Target, the putative HNH nuclease YajD from Brochothrix thermosphacta: MVMFMINRITIEHNKVVKEKTNEQKRSEYYKSYNKYRNETASEYVKFYKSQKWVNMRAFVMAQNNWICQHCLLNEHVVHADVVDHIVPSRVDWSKRLELTNLQSLCDSCHKVKTLEDKKKYGL

Starting binder, a nanobody (VHH): QLQLVESGGGLVQAGGSMRLSCAASGFSGNFVMGWHRQAPGKQRELVAKINGGLTTYDDSVKGRFTISRDNTKNTVYLQMNSLKVEDTAVYYCAAIQYFERKLRKYWGQGTQVTVSS

Predicted structure:
């Protein structure tokens, strides 16, 4: 009868890795990643600064009385800090201005929702 | 005049399905809609609530009941599947709104759901 052994804590020393090869790989990775990020960030920055977004955010906040919709669902009255895309704009760009895809959230509920989105959509 | 009008209740056999509807009129802005139920001799209990893309269910109905909302009609639905005798109750539509610095709750008249074995 084999009991599962209780695992002892094992400390592994960092292995010495060829700095030259890893440095080359990191450099190529960061160049490609930075180019992608810059192009994507520019489109998002333009959208969130646009008058259409500013007006839509203000409308959603007013319709929701500046109250976090998640907290209100639980019968708590908490000030909303952000207008959140239910389906994130990076997941479905076409829904970025749909009222049915927008909700007002406090920072705490937004952080929770952001974590749930990462799991749901593999972000 | 603010109104919540339920429909769809009645008699159903255990294991069956039923759909409740509740139409809200006179409300403006965002408000929570949902369903509560009260069995004879028991306290009224939450069944489900919806606001925007967010829903909450009581554990006893998860996987069997689905709440949905048509915002163009301000109508909330409760699809009840795999009904049990224990689901027998008066089902109340509820609305919750923050208005004029007060949290306000509104109730419909209720609709009877009876699940027979």
């Amino acid at each position: 009868m084999v009991m599962f052994m209780i695992n002892r804590i094992t400390i592994e020393h960092n292995k010495v890795v060829k700095e030259k090869t890893n440095e080359q790989k990191r450099s190529e990775y960061y160049k490609s990643y930075n180019k992608y990020r810059n192009e994507t960030a520019s489109e998002y920055v333009k959208f969130y600064k646009s008058q259409k977004w500013v007006n839509m955010r203000a409308f959603v906040m007013a319709q929701n009385n500046w109250i976090c919709q998640h907290c209100l669902l639980n019968e708590h009255v908490v000030h909303a800090d952000v207008v959140d895309h239910i389906v994130p704009s990076r997941v479905d760009w076409s829904k970025r201005l749909e009222l049915t895809n927008l909700q007002s959230l406090c920072d705490s509920c937004h952080k929770v929702k952001t974590l749930e989105d990462k799991k749901k959509y593999g972000l | 005049q603010l109104q919540l009008v339920e429909s769809g209740g009645g008699l159903v056999q255990a294991g069956g399905s039923m759909r409740l509807s509740c139409a809200a009129s006179g409300f403006s802005g965002n408000f929570v809609m949902g369903w509560h139920r009260q069995a004879p001799g028991k306290q009224r209990e939450l069944v489900a609530k919806i606001n925007g893309g967010l829903t909450t269910y009581d554990d006893s109905v998860k996987g069997r009941f689905t709440i949905s909302r048509d915002n163009t009609k301000n109508t909330v639905y409760l699809q009840m599947n795999s009904l049990k005798v224990e689901d027998t109750a008066v089902y109340y539509c509820a609305a919750i709104q923050y208005f004029e610095r007060k949290l306000r709750k509104y109730w419909g008249q209720g609709t009877q759901v009876t699940v027979s074995s």

The nanobody sits against the target's helical residues Q63, N64, Q69, H70, L72 and L73 and loop residues N65, I67, E75 and V77. CDR1 meets Q63 and its neighbours, CDR2 lies along Q69, H70 and L73, and CDR3 covers the loops. Numbering runs sequentially along each chain, without an antibody scheme. All structures and effects on binding described here are computed predictions, and none was measured at the bench.

Each design is compared with the parent sequence, meaning the best one so far. Edited residues belong to the binder, and their contact partners to the target.

Problem 1. Binder N51 hydrogen-bonds to Q69 and rests on L73, while Y98 lies against I67 and V77 and bonds through its backbone to N65. What do N51P and Y98L do?

Solution. They bring a large predicted loss, with no reliable pose. Proline lacks asparagine's hydrogen-bonding amide and leucine lacks tyrosine's broad ring, so either could be responsible.

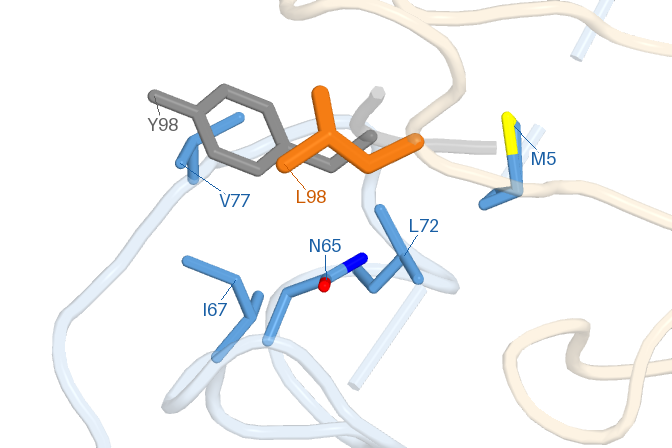
Y98L near target N65, I67 and V77, with the old side chain gray, the new one orange and target residues blue. The close-ups each come from a single predicted structure, whose polar contacts are dashed; some don't hold up in repeat predictions, and the text doesn't count them.

Problem 2. Binder I96 leans on E75, and Y98 covers I67 and V77. How does I96N with Y98I fare?

Solution. The pair is expected to reduce affinity greatly. The binder cannot be placed with confidence, so poorer nonpolar packing by CDR3 is only a possible explanation.

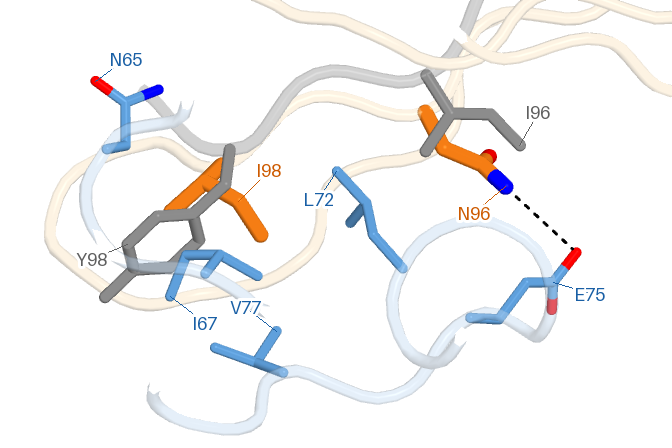
Y98I and I96N with target I67, E75 and V77.

Problem 3. Binder N30 shares a backbone hydrogen bond with Q63 and touches N64 and Q69, while L54 touches H70. What follows from N30R and L54F?

Solution. A large predicted gain makes this the parent sequence. R30 keeps the old contacts and bonds to the backbone of target L102. F54 spreads across H70, Q103, L105 and K113, and the backbone of binder G53 now bonds to Q103. Extending the interface onto the target's strand probably helps, though neither edit is isolated.

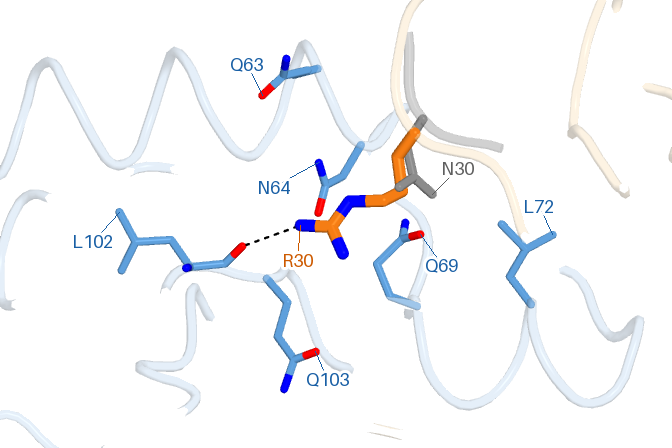
N30R with target Q63, N64, Q69 and L102.

Problem 4. Binder G53 and Y98 make backbone hydrogen bonds to Q103 and N65, respectively. What happens with G53H and Y98K?

Solution. Predicted affinity falls sharply. H53 meets I86 and K98 still touches I67 and V77, but both backbone bonds vanish, as do bonds from binder R30 to L102 and N51 to Q69. A side chain at 53 may displace CDR2, and lysine may suit the nonpolar patch poorly.

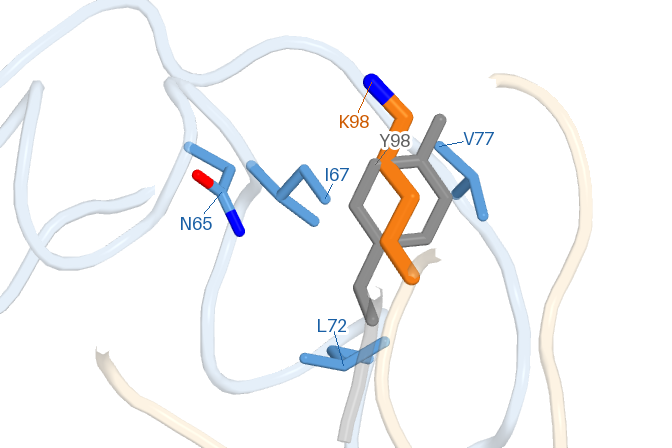
Y98K with target N65, I67 and V77.

Problem 5. Binder R30 bonds to Q63 and L102, F54 spans the patch around H70, I96 touches E75, and L103 touches E75 and V77. What do R30I, F54L, I96T and L103I do together?

Solution. The predicted loss is large. I30 makes neither bond, L54 reaches only H70, T96 moves to L72, and I103 keeps the same partners. Binder K49 loses its salt bridge to E75, and N51 a bond to Q69. Reduced packing and hydrogen bonding plausibly add up.

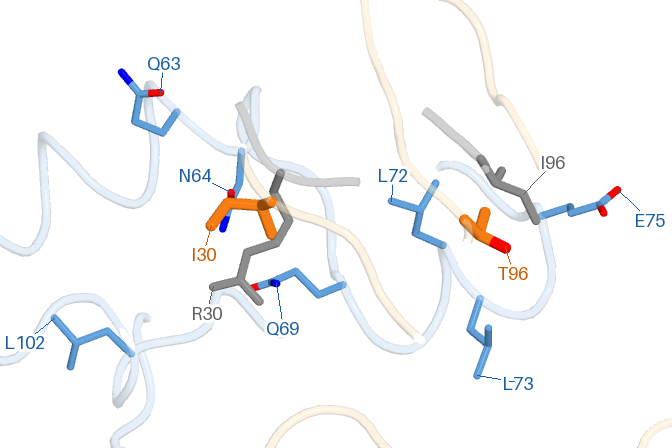
R30I and I96T with target Q63, N64, L72 and E75.

Problem 6. Binder V32 nestles against L72 and L73, while T55 only grazes L73. How does V32L with T55H compare?

Solution. It is expected to reduce affinity. H55 stays peripheral, L32 keeps only L72, and binder N51 also loses L73. The longer leucine may fit this helix surface less neatly than valine.

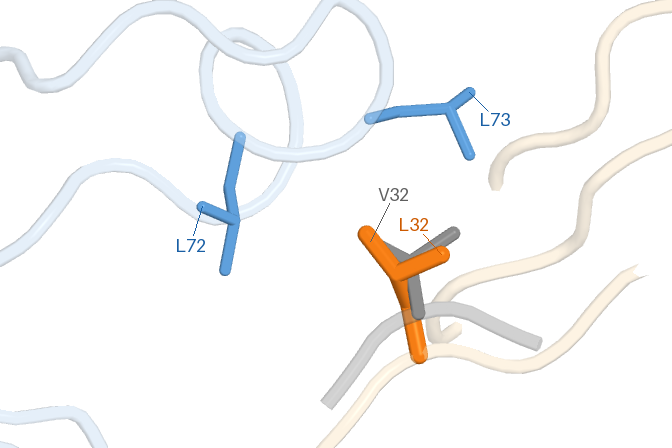
V32L with target L72 and L73.

Problem 7. Binder Y98 covers I67 and V77, and L103 rests on E75 and V77. What comes of Y98F and L103R?

Solution. A large predicted loss results. F98 trades I67 for L72. R103 forms a salt bridge with E75 but leaves V77, while binder K49 and I96 lose their E75 contacts. The new charge pair apparently cannot offset the disturbed packing.

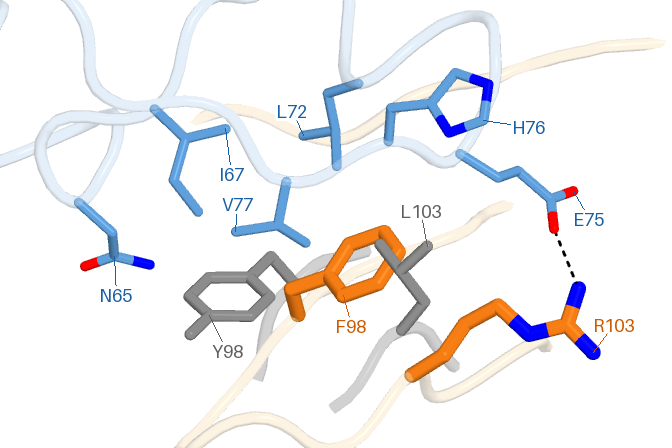
Y98F and L103R with target I67, L72, E75 and V77.

Problem 8. Binder T55 skims L73, and I96 lies against E75. What is the effect of T55I and I96L?

Solution. They are expected to enhance affinity, and both enter the parent sequence. The new residues keep the same partners, and binder K49 loses its salt bridge to E75, so the contacts do not explain the gain.

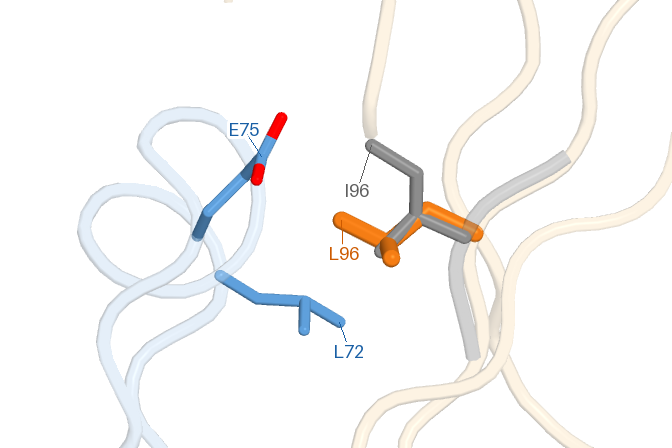
I96L with target L72 and E75.

Problem 9. Binder R30 bonds to Q63 and L102, G52 brushes I86 and Q103, G53 bonds to Q103, and Y98 covers I67 and V77. How do R30S, G52E, G53A and Y98W fare?

Solution. Modelled affinity drops steeply. S30 bonds to Q69 in place of Q63 and L102, E52 makes only glancing contact, A53 exchanges the Q103 bond for contact with I86, and W98 adds packing on N65. Binder N51 loses a bond to Q69. The forfeited hydrogen bonds may outweigh the added packing.

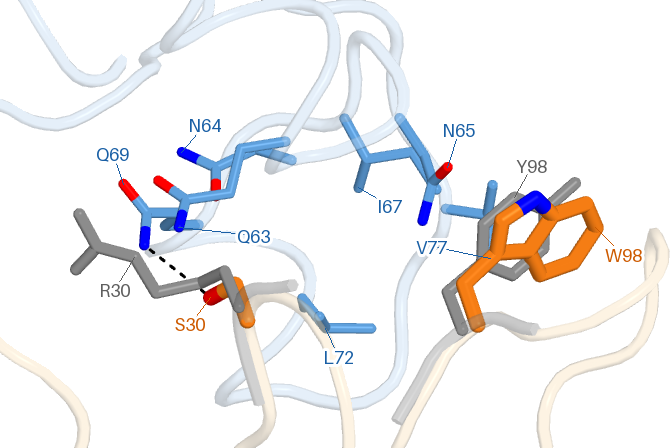
R30S and Y98W with target N64, N65, I67, Q69 and V77.

Problem 10. Binder N51 bonds to both the backbone and side chain of Q69, and L96 touches E75. What do N51H and L96R do?

Solution. They cause a large predicted loss. H51 still bonds to Q69 but no longer to its backbone. R96 pairs with E75, while binder R30 loses packing on N64 and Q69, and L103 on V77. The larger side chains may push their neighbours out of place.

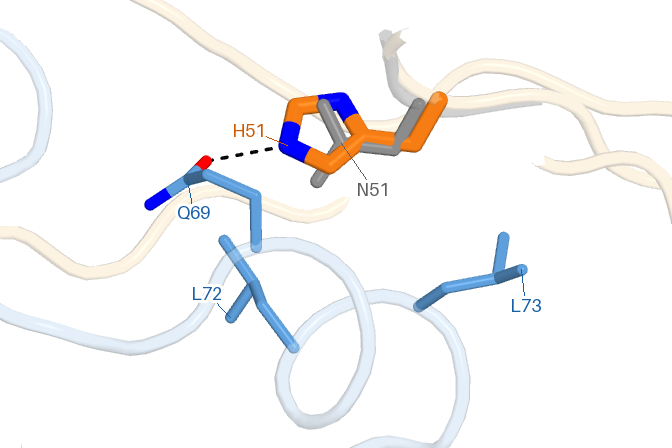
N51H with target Q69, L72 and L73.

Problem 11. Binder V32 sits on L72 and L73, and I50 scarcely reaches L73. What follows from V32W and I50L?

Solution. This design is expected to reduce affinity greatly. Both positions keep their partners, with scattered contact changes elsewhere. Tryptophan may crowd the helix, but the contacts give no clear cause.

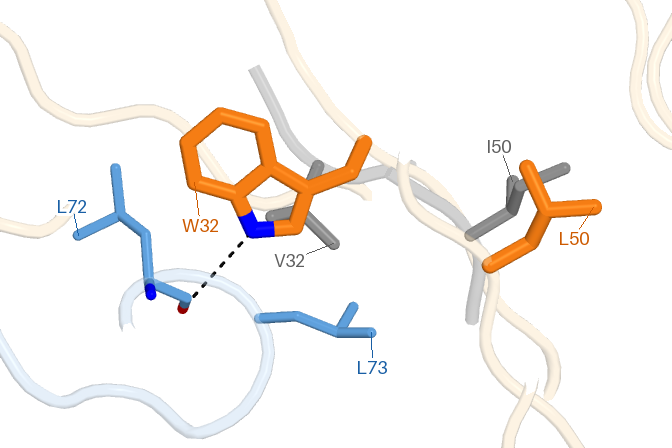
V32W and I50L with target L72 and L73.

Problem 12. Binder R30 bonds to the backbones of Q63 and L102, and T56 grazes L73. How does R30E with T56S compare?

Solution. Predicted affinity is about unchanged, and the parent sequence stays. E30 keeps the Q63 bond but loses L102, S56 remains marginal, and binder Y98 loses its bond to N65. This suggests that neither lost bond, nor a positive charge at 30, is essential.

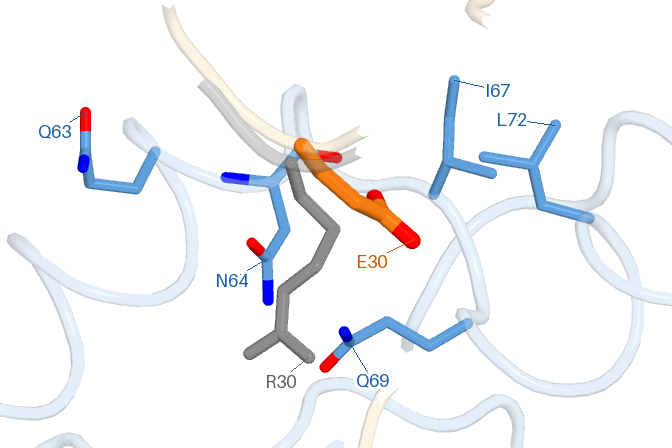
R30E with target Q63, N64 and Q69, the old binder laid onto the new pose.

Problem 13. Binder N51 engages Q69 and L73, and L103 lies on E75 and V77. What happens with N51Y and L103E?

Solution. There is a large predicted loss, and no dependable pose to inspect. Tyrosine may be too bulky beside Q69, and glutamate may repel target E75.

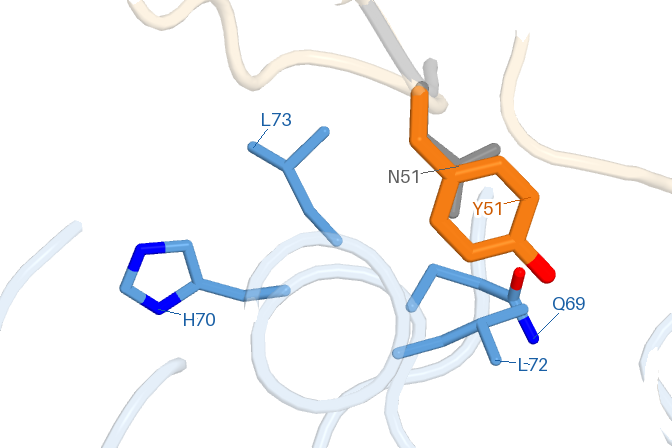
N51Y with target Q69, H70, L72 and L73, the variant laid onto the earlier design's pose.

Problem 14. Binder G29 and I50 make only faint contact with Q63 and L73, respectively. What comes of G29S and I50Y?

Solution. Computed affinity is much lower. S29 has no consistent partner, Y50 still only brushes L73, and binder R30 gains a bond to the backbone of target L99. These contacts leave the loss unexplained.

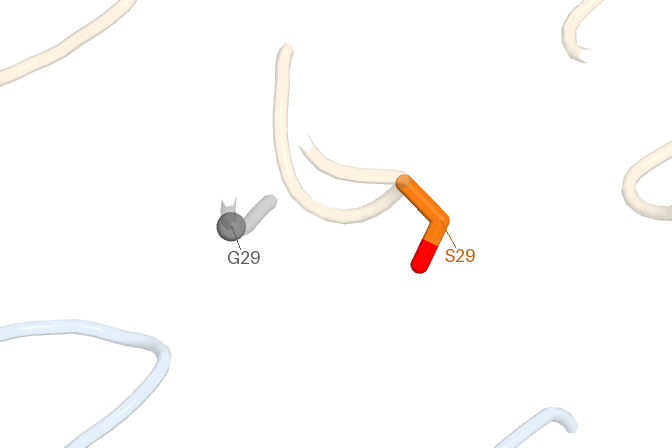
G29S, the old binder laid onto the new pose, with no target residue near enough to draw.

Problem 15. Binder G52 skims I86 and Q103, while F54 contacts H70, Q103, L105 and K113. What do G52R and F54Y do?

Solution. They are expected to reduce affinity sharply. R52 settles against Q103, Y54 loses K113, and binder R30 lets go of Q69 and L102. Replacing glycine may strain the CDR2 turn, or the added hydroxyl may unseat the ring.

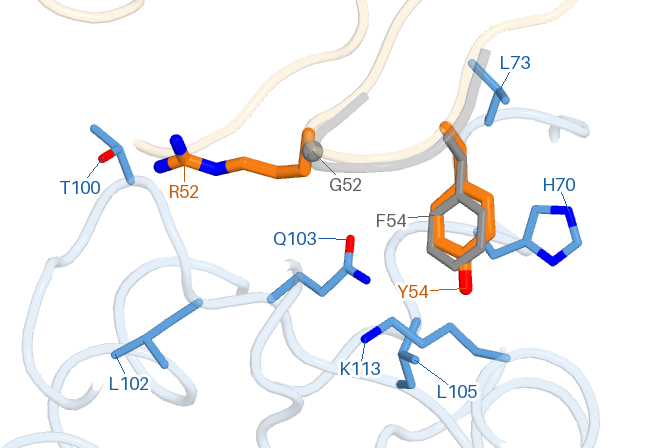
F54Y and G52R with target H70, Q103, L105 and K113.

Problem 16. Binder R30 contacts Q63, N64, Q69 and L102, F31 and K102 have no regular partner, and K105 forms a salt bridge with E75. How do R30N, F31Y, K102E and K105R fare?

Solution. They yield a predicted gain, and all join the parent sequence. The pose shifts: N30 keeps the Q63 bond, adds bonds to the N64 and I67 backbones, and rests on N64 and L72. Y31 grazes L72, E102 stays clear, and R105 retains the salt bridge. Binder N51 adds packing on Q69, while Y98 loses its N65 bond. A closer fit of CDR1 to the target backbone may help, though no single edit can be credited.

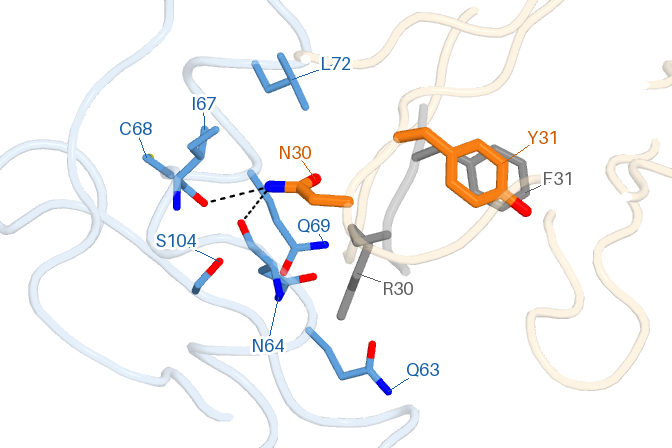
R30N and F31Y with target Q63, N64, I67 and L72.

Problem 17. Binder I50 lightly touches L73, and N51 bonds to Q69 while lying against it and L73. What is the effect of I50W and N51Y?

Solution. The result is a large predicted loss. In a shifted pose, W50 stays marginal, Y51 bonds to N64 instead of Q69, and binder N30 loses its bonds to the N64 and I67 backbones. Bulk here probably disrupts the hydrogen-bond network, despite new contacts with L72.

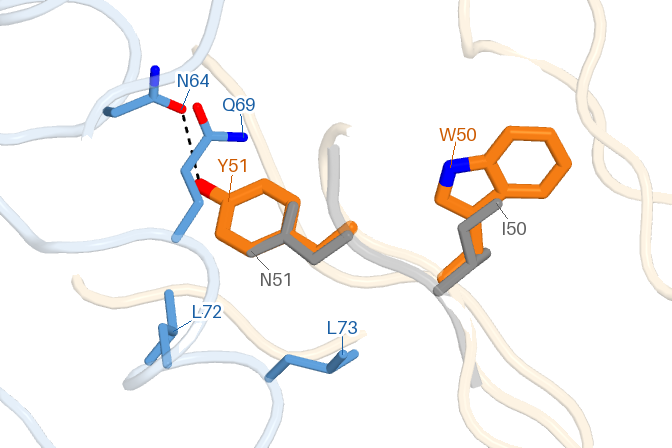
N51Y and I50W with target N64, Q69, L72 and L73.

The best design overall is that of Problem 16, a large predicted gain over the start. It carries F31Y, L54F, T55I, I96L, K102E and K105R, with position 30 back to asparagine.

Final binder: QLQLVESGGGLVQAGGSMRLSCAASGFSGNYVMGWHRQAPGKQRELVAKINGGFITYDDSVKGRFTISRDNTKNTVYLQMNSLKVEDTAVYYCAALQYFERELRRYWGQGTQVTVSS

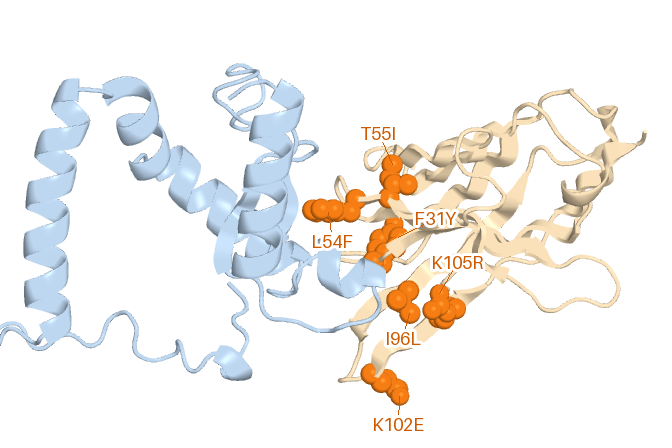
The final complex, target pale blue and binder pale orange, with side chains that differ from the start as orange spheres.

Because every design combines edits, preferences at single positions are inferences. In CDR1, the predictions favor a polar residue at 30 that keeps the backbone bond to target Q63, with asparagine in the best design, and a compact V32 against target L72 and L73. In CDR2, they favor the small amide of N51 bonding to target Q69, glycines at 52 and 53, and a nonpolar aromatic F54 across target H70, Q103, L105 and K113. Binder K49, never edited, holds target L73.

In CDR3, the predictions favor Y98 over target I67 and V77, leucines at 96 and 103 against target E75, and a positive side chain at 105 to pair with that glutamate. They disfavor designs that replace N51, Y98 or the CDR2 glycines, enlarge V32, alter I50, or put a charge at 96 or 103, even when that charge makes a new salt bridge.